How does a protein grip a surface that is both oily and highly charged? This site on the addiction module toxin RelE, from Candidatus Wildermuthbacteria, mixes aromatic rings with lysines, arginines and glutamates. A binder has to cover nonpolar surface while compensating any charges it takes out of water.

The target sequence is: MEFYFWKASDGKLPVKEFIRREIDKQNAGKFWQRLEFFRELSISSMWREQHLGHYDHELDYLRIILKGVYCRIFCIVEGQKCILFHAFIKKGNKIPAKEAKIAKERVRIYKSR

The starting binder, a nanobody, is: QVQLQESGGGLVQAGGSLRLSCTASGRTFTLNPMGWFRQAPGKDREFVAAIRLSGGSTDNAGSVKGRFTISRDNAKNTVYLQMNSLKPEDTAVYYCAADDFSRSRDPDQYSYWGQGTQVTVSS

In silico complex, binder last:
């Protein structure tokens, strides 16, 4: 499947900025390797193997497990594309509503373009 | 951060050759790929070629396939674009671009850009 990084109006790519700022050097390399692995999978395999999760009727998310770090990336699946809007480090059992709110605002902007 | 510096642009006659270079500096440890876009006057920036620095695979636009060759020197963090059989329609500003993760030909998916180098192909 293909991955597309949502671009903010200031020209920045928030999910890529997250990796650069919030993830240590060694895990950053592993993050990109995980996305390369996902590229080799069909959309159906991504769901079956639970690399994709369903948050609600508006949002899906990617599960990326790194050494000592659990990342979630809010996305929308459009055909064979997964559009990435917002990433965070999951620290509890529940995805914080604040993180979903950020992603939903970005999805709204994306759909209005 | 990452800085990209192009060199090797200039004026060349149609049918001639030119070699562009792009050197990356700064936080280059996750760069993959590096490549080239070009922009002719009054047109959108278009994909030319890219190379993955960790696997060596290349992607070339159909309009330059067989004429342009992208290559790399990982020790120098440098990519090269060998441009052969140049045509007047190859006249453009050539931009080096790089990213941590992109196989897209969409310039919006590339994070790092050089300042550009002019290539002019005369008849």
């Amino acid at each position: 499947m293909e991955f597309y990084f949502w671009k903010a109006s200031d020209g920045k790519l928030p999910v890529k900025e997250f990796i650069r700022r919030e993830i240590d050097k060694q895990n950053a390399g592993k993050f990109w390797q995980r996305l390369e692995f996902f590229r080799e999978l069909s959309i159906s395999s991504m769901w079956r193997e639970q690399h994709l999760g369903h948050y609600d009727h508006e949002l899906d998310y990617l599960r990326i497990i790194l050494k000592g770090v659990y990342c979630r990336i809010f996305c929308i699946v459009e055909g064979q594309k997964c559009i990435l809007f917002h990433a965070f480090i999951k620290k509890g059992n529940k995805i914080p509503a604040k993180e979903a709110k950020i992603a939903k605002e970005r999805v709204r902007i994306y759909k209005s373009r | 951060q990452v800085q990209l510096q192009e060199s090797g642009g200039g004026l060349v006659q149609a049918g001639g050759s030119l070699r562009l270079s792009c050197t990356a500096s700064g936080r280059t440890f996750t760069l993959n790929p590096m490549g080239w876009f070009r922009q002719a006057p009054g047109k959108d920036r278009e994909f030319v070629a890219a190379i993955r620095l960790s696997g060596g695979s290349t992607d070339n636009a159909g309009s330059v396939k067989g004429r342009f060759t992208i290559s790399r020197d990982n020790a120098k963090n440098t990519v090269y674009l060998q441009m052969n059989s140049l045509k007047p329609e190859d006249t453009a500003v050539y931009y080096c671009a790089a990213d941590d993760f992109s196989r897209s030909r969409d310039p919006d998916q590339y994070s790092y850009w050089g300042q550009g180098t002019q290539v002019t192909v005369s008849s």

All structures and outcomes here are computed, and none has been measured. Numbering is sequential along each chain, with no antibody scheme. Substitutions are always in the binder, and each variant is compared with the template, the best design so far.

What does Gly56Asp/Asp100Glu do to the starting design? Gly56 in CDR2 has no lasting contact, while Asp100 in CDR3 forms a salt bridge with target Arg20 and rests against target Trp32. Predicted affinity rises, and this variant becomes the template. Glu100 keeps the same partners, Asp56 finds none, and binder Asp99 now also pairs with Arg20. The longer acid may let its neighbour share that arginine, though the substitutions are not tested separately.

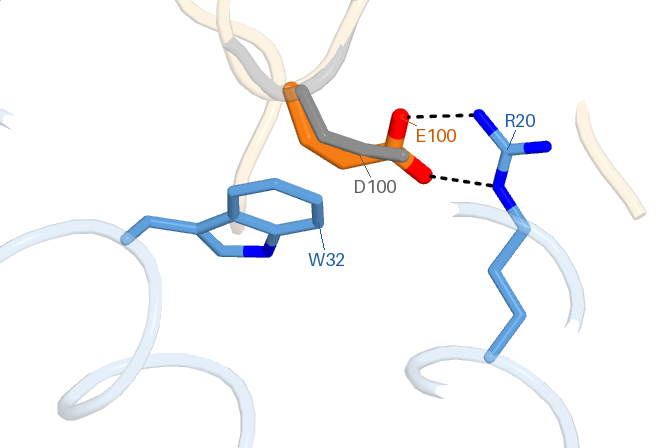
Asp100Glu beside target Arg20 and Trp32, with the old side chain gray, the new one orange and target residues blue. Throughout, dashed lines are the polar contacts of just the one model drawn; the text follows the consensus of the predictions, so the two can differ.

How does Asp99Glu/Tyr112Arg fare? In CDR3, Asp99 bridges target Lys16 and Arg20, and Tyr112 hydrogen bonds to Arg20. Predicted binding is much weaker, and the template stays. The variant has no reliable placement, so its contacts cannot be read. An arginine beside Arg20 could be repelled, and a longer acid at 99 could overshoot its partners.

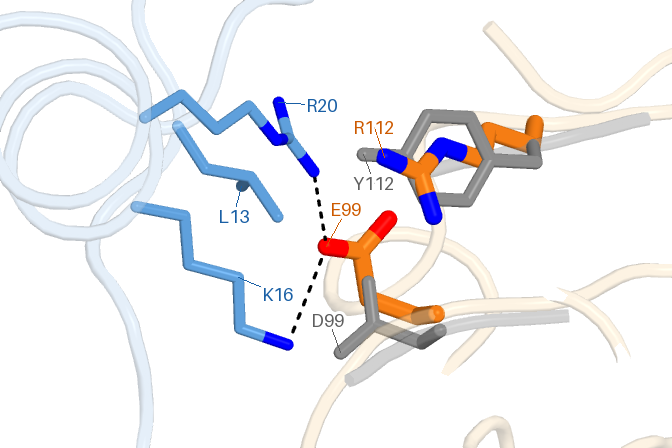
Asp99Glu/Tyr112Arg with target Leu13, Lys16 and Arg20.

What about Glu100Val/Phe101Tyr? Glu100 meets target Arg20 and Trp32. Phe101 nestles among target Phe3, Phe5, Trp32, Leu35 and Glu36, and its backbone hydrogen bonds to Lys16. Predicted affinity falls. Val100 keeps only Trp32, and binder Asp99 and Ser111 also let go of Arg20. Tyr101 trades Phe3 for Arg39. The deserted arginine is a likely cost, and the added hydroxyl may fit poorly among nonpolar groups.

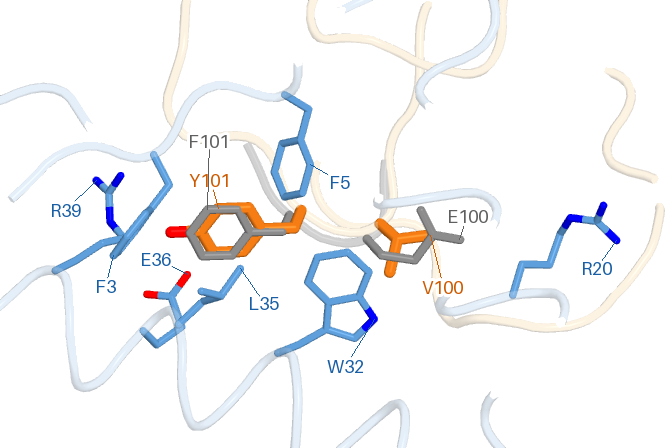
Glu100Val/Phe101Tyr with target Phe3, Phe5, Arg20, Trp32, Leu35, Glu36 and Arg39.

Does Phe29Asp/Asp56Gly make a difference? Phe29 in CDR1 lay against target Lys25 in the starting design, but neither it nor Asp56 has a stable contact in the template. The pair is predicted to boost binding and is carried forward, restoring the original Gly56. Neither new residue gains a partner, so contacts do not explain the result. An acid at 29 might suit the nearby positive charge.

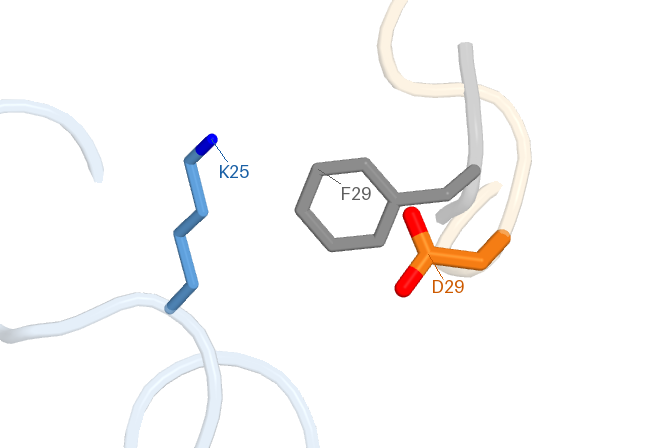
Phe29Asp near target Lys25.

And Ser57Thr/Pro107Arg? Neither Ser57 in CDR2 nor Pro107 in CDR3 engages the target. Predicted binding is stronger, making this the new template. The replacements also stay clear, but binder Thr30 settles against target Trp32, and binder Arg103 leaves target Glu36 and Arg39 to pair with Glu2. Binder Arg52, meanwhile, comes near the like charge of Arg39. An indirect adjustment of the loops may account for the gain.

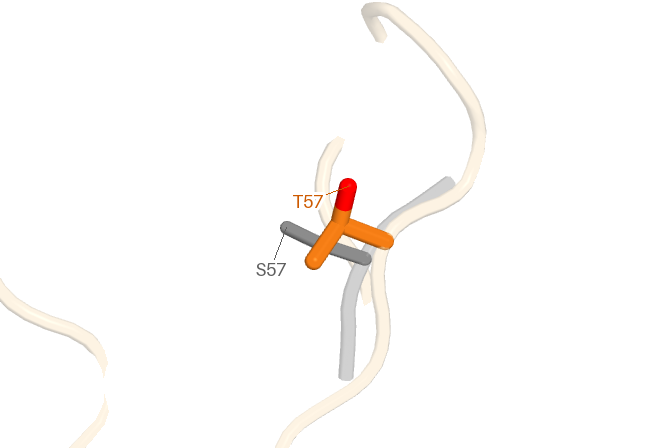
Ser57Thr, with no target residue near enough to draw.

What follows from Thr30Asn/Ser102Pro? Thr30 in CDR1 leans on target Trp32, while Ser102 in CDR3 has no regular partner. Predicted affinity falls sharply. Asn30 still meets Trp32, Pro102 grazes target Lys16 and Arg39, and binder Asp29 pairs with target Lys25. However, Phe101 loses its backbone hydrogen bond to Lys16. Proline restricts the backbone and may distort the loop next to that bond.

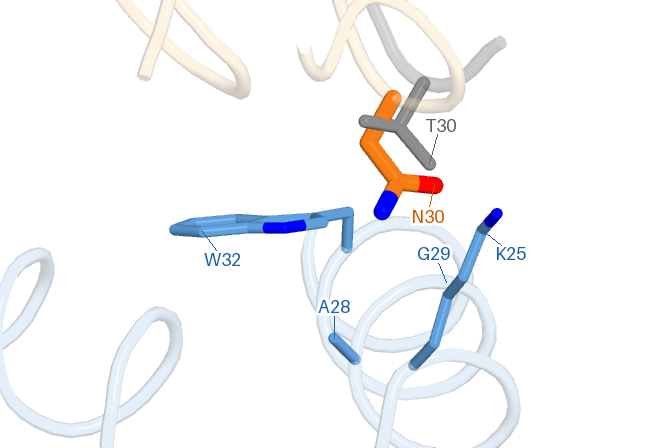
Thr30Asn with target Lys25, Ala28, Gly29 and Trp32.

How about Asn32Val/Asp106Asn? Binder Asn32 in CDR1 only brushes target Glu36, and Asp106 in CDR3 has no persistent contact in the template. Predicted binding is far weaker. Val32 has no partner, and Asn106 skims target Tyr4. Despite a new hydrogen bond from Ser102 to target Arg39, Thr30 leaves target Trp32 and Asp99 loses target Arg20. The replaced polar residues may help position the loops.

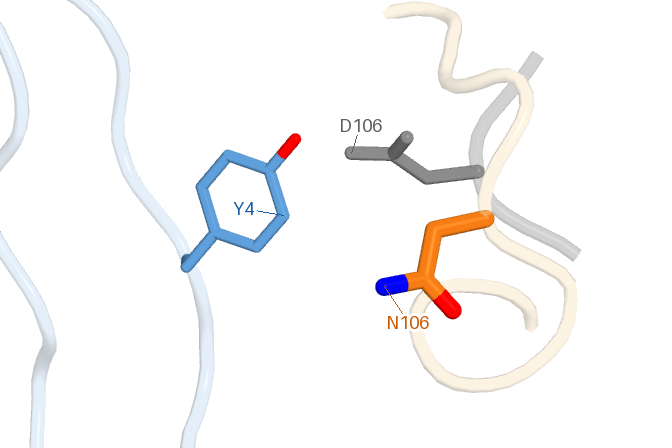
Asp106Asn beside target Tyr4.

What happens with Ser104Val/Asp106Asn? Both original CDR3 residues lack a steady hold on the target. Predicted affinity falls, though less than in the previous variant. Val104 makes no contact and Asn106 again skims target Tyr4, which explains little. The shared Asp106Asn hints that this negative charge is useful near a basic surface, but it never appears alone.

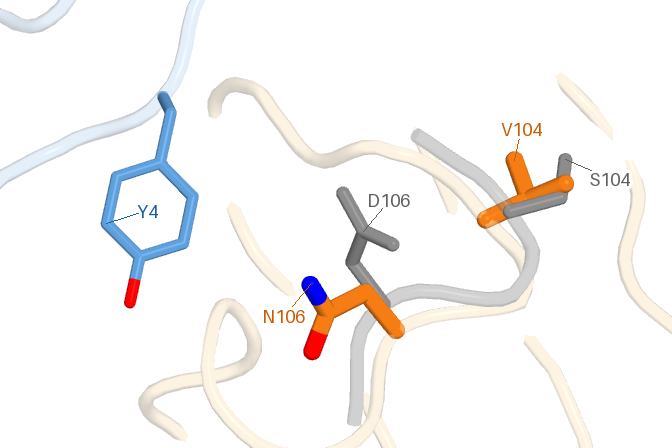
Ser104Val/Asp106Asn with target Tyr4.

What if the pair is Asn32Val/Ser102Pro? The template's Asn32 lightly meets target Glu36, and Ser102 has no fixed partner. This combination is predicted to diminish binding greatly. Pro102 presses against Glu36, while Phe101 loses that contact and its backbone bond to target Lys16. Val32 stays clear, and Thr30 leaves target Trp32. These losses echo the earlier variants with either substitution, suggesting that each disturbs its own loop.

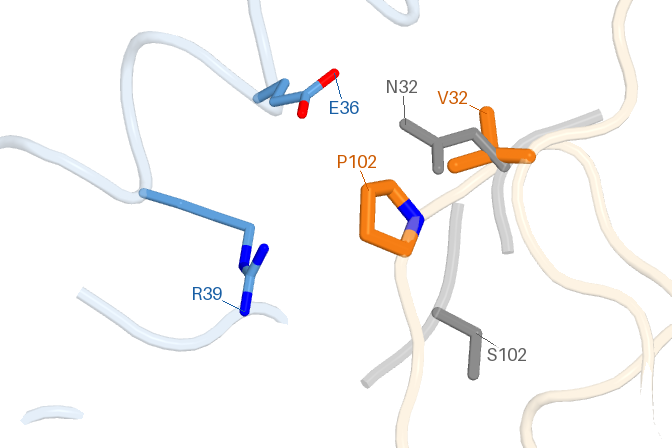
Asn32Val/Ser102Pro with target Glu36 and Arg39.

Where does Asn32Met/Arg103Lys lead? Asn32 sits at the fringe of target Glu36, and Arg103 in CDR3 forms a salt bridge with target Glu2. Predicted affinity drops steeply. Neither replacement holds a contact, Thr30 again leaves target Trp32, and Asp108 loses its backbone bond to target Lys7. Lysine keeps the charge but may lack the reach and broad hydrogen bonding of arginine.

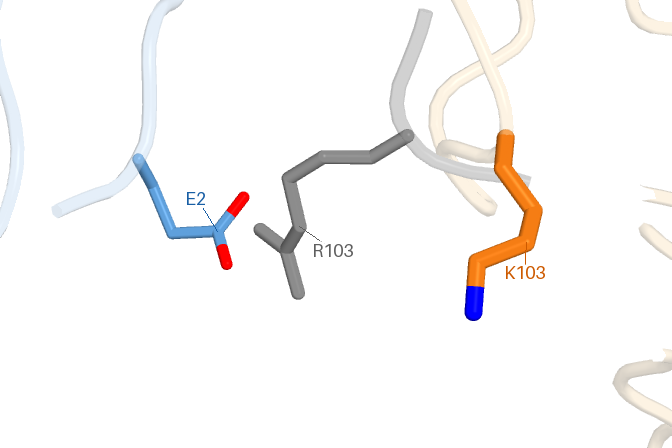
Arg103Lys near target Glu2.

What comes of Asp29Phe/Glu100Asp, which restores two starting residues? Asp29 has no steady partner, while Glu100 contacts target Arg20 and Trp32. Predicted binding is much weaker. Asp100 keeps the same partners and Phe29 gains none, but Thr30 slips off Trp32. The result agrees with the earlier gains at these positions, without showing which matters more.

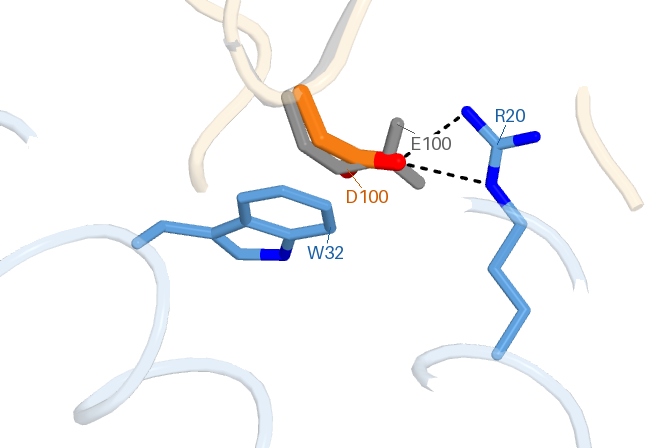
Glu100Asp with target Arg20 and Trp32.

How does the design respond to Arg27Leu/Ser111Gly? Arg27 in CDR1 lies along target Lys25, and Ser111 in CDR3 hydrogen bonds to target Arg20. Predicted affinity falls a long way. Leu27 still reaches Lys25, but Gly111 only grazes Arg20, and Asp108 loses its backbone bond to target Lys7. Glycine removes a hydroxyl and adds flexibility, either of which could loosen CDR3.

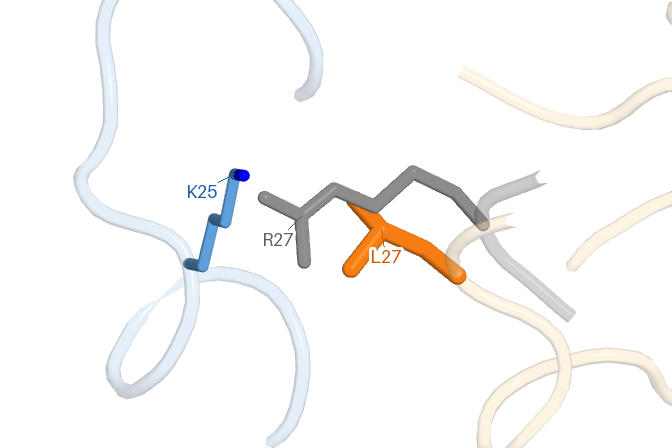
Arg27Leu beside target Lys25.

What is the effect of Thr30Leu/Gln109Tyr? Thr30 touches target Trp32. Gln109 in CDR3 lies against target Tyr4 and Phe5, hydrogen bonds to the Phe5 backbone, and bonds to target Lys16 through its own backbone. The pair is predicted to diminish binding severely. Leu30 only brushes target Gly29 and Trp32. Tyr109 keeps the Phe5 hydrogen bond and reaches target Leu13, but gives up its other contacts, and Phe101 loses its bond to Lys16. The ring may be too bulky here.

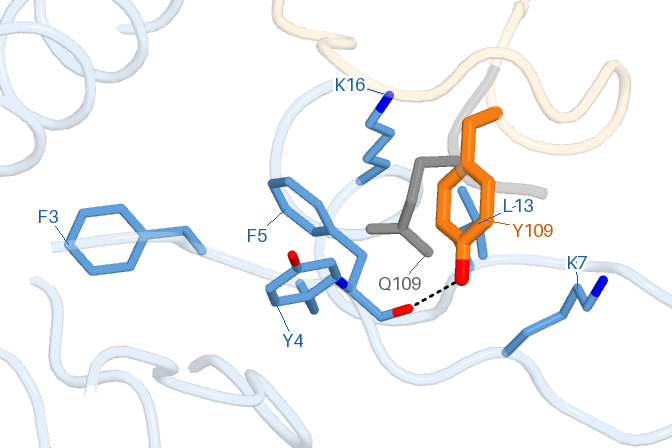
Gln109Tyr with target Phe3, Tyr4, Phe5, Lys7, Leu13 and Lys16.

And Arg103Leu/Asp108Thr? Arg103 pairs with target Glu2, while the backbone of Asp108 in CDR3 hydrogen bonds to target Lys7. Predicted binding is far weaker. Leu103 finds no partner, and Thr108 merely skims target Lys7 and Leu13. Phe101 loses its bond to target Lys16 and Thr30 leaves target Trp32, although Asp29 gains target Lys25. Removing charges that complement the target probably unsettles the loop.

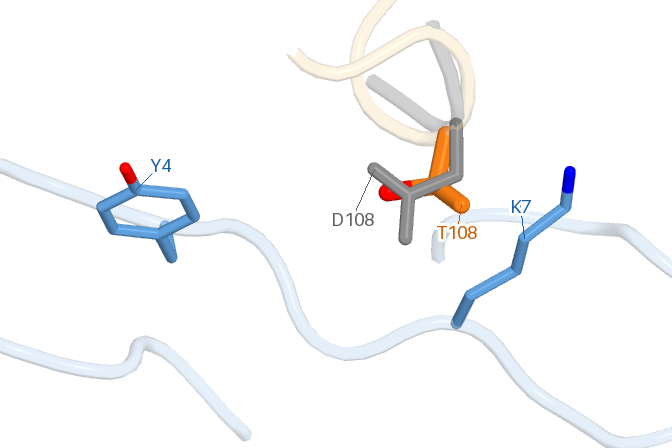
Asp108Thr with target Tyr4 and Lys7.

What does Asp99Ser/Phe101Arg bring? Asp99 bridges target Lys16 and Arg20, and Phe101 occupies the largely nonpolar patch around target Phe3, Phe5, Trp32 and Leu35. Predicted affinity plunges, and no dependable bound arrangement emerges. Plausibly, serine leaves the basic residues without a countercharge, while arginine brings charge to a surface that suits a hydrocarbon ring.

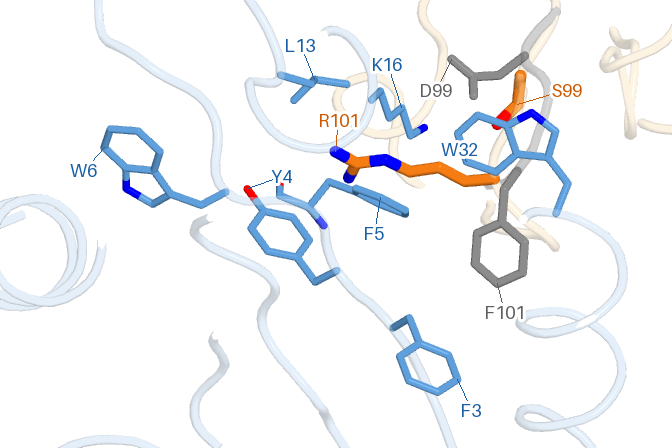
Asp99Ser/Phe101Arg laid onto the template's pose, with target Phe3, Phe5, Lys16 and Trp32 among the residues drawn.

How does Asp108Lys/Gln109Gly turn out? Asp108 bonds to target Lys7 through its backbone, and Gln109 engages target Tyr4, Phe5 and Lys16. Predicted binding is much weaker. Lys108 has no partner and Gly109 only brushes Lys16. Phe101 loses its bond to Lys16 and Arg103 its bridge to target Glu2, despite added CDR1 contacts. Repulsion from Lys7 and the missing glutamine side chain could both contribute.

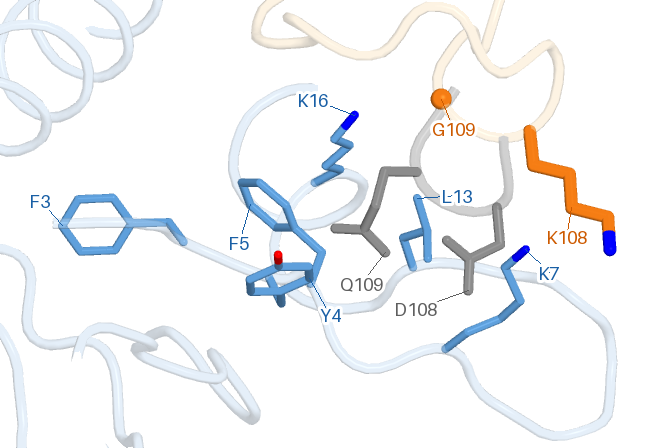
Asp108Lys/Gln109Gly with target Phe3, Tyr4, Phe5, Lys7, Leu13 and Lys16.

What about Glu100Pro/Phe101Ile? Glu100 joins target Arg20 and Trp32, and Phe101 covers the nonpolar patch while bonding to target Lys16. Predicted affinity falls heavily. Pro100 retains Trp32, but both it and Asp99 lack a bridge to Arg20. Ile101 misses target Phe3, and its backbone bonds to target Arg39 instead of Lys16. Greasiness alone seems insufficient, with charge and shape probably mattering too.

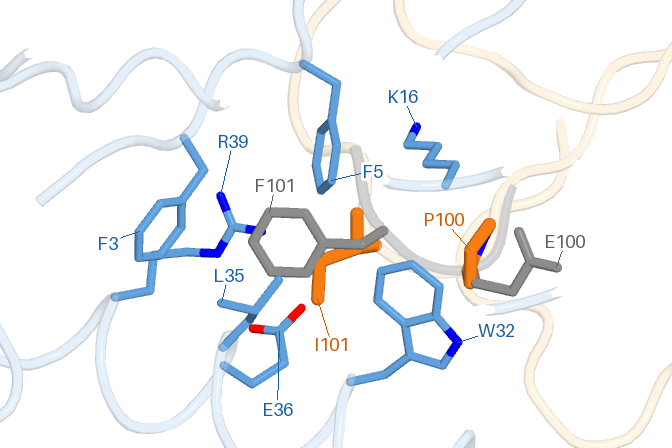
Glu100Pro/Phe101Ile with target Phe3, Phe5, Lys16, Trp32, Leu35, Glu36 and Arg39.

What results from Arg52Lys/Glu100Trp? Arg52 in CDR2 pairs with target Glu36, close to Arg39, and Glu100 contacts target Arg20 and Trp32. Predicted binding is far weaker, and the variant cannot be placed with confidence. Tryptophan removes the acid and may crowd Trp32, while lysine may reach Glu36 less well.

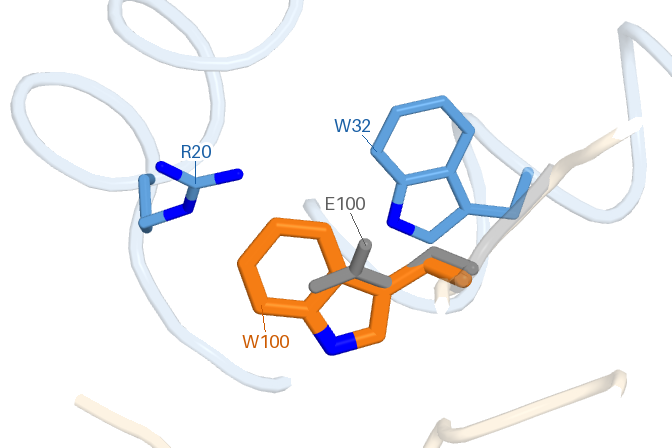
Glu100Trp with target Arg20 and Trp32.

The best design is therefore the template carrying Phe29Asp/Ser57Thr/Asp100Glu/Pro107Arg. Its predicted binding is much stronger than that of the starting design, and its interface is modelled with confidence.

Its sequence is: QVQLQESGGGLVQAGGSLRLSCTASGRTDTLNPMGWFRQAPGKDREFVAAIRLSGGTTDNAGSVKGRFTISRDNAKNTVYLQMNSLKPEDTAVYYCAADEFSRSRDRDQYSYWGQGTQVTVSS

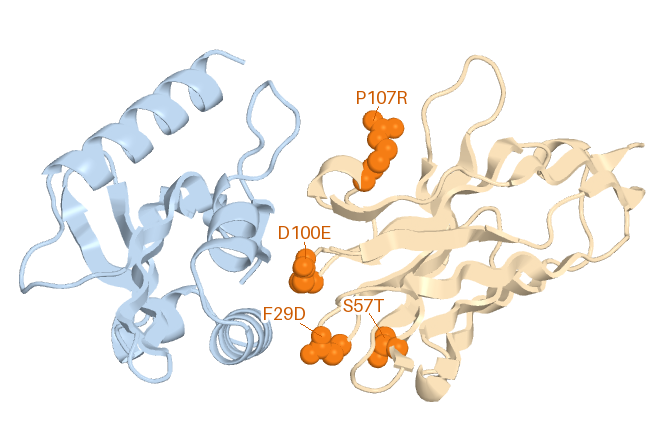
The final complex, with the target pale blue, the binder pale orange and side chains that differ from the start as orange spheres.

Because substitutions come in pairs, preferences at single positions remain inferences. The predictions favor an interface carried by CDR3, with phenylalanine at binder position 101 against target Phe3, Phe5, Trp32 and Leu35. They favor aspartate at 99 and glutamate at 100 facing target Lys16 and Arg20, with the hydroxyl-bearing Ser111 and Tyr112 also serving Arg20. Binder Gln109 and Asp108 suit the target stretch from Tyr4 to Lys7, and arginines at 52 and 103 answer target Glu36 and Glu2. In CDR1, Thr30 rests on target Trp32, apparently supported by binder Asn32. Asp29, Thr57 and Arg107 belong to the favored design without steady contacts of their own.

The predictions argue against removing the acids at 99, 100, 106 and 108, adding positive charge at 101, 108 or 112, or placing nonpolar side chains at 32. They also disfavor proline at 100 or 102 and glycine at 109 or 111. Above all, they favor a loop that keeps its aromatic ring seated, its acids paired and its backbone hydrogen bonded to target Lys16.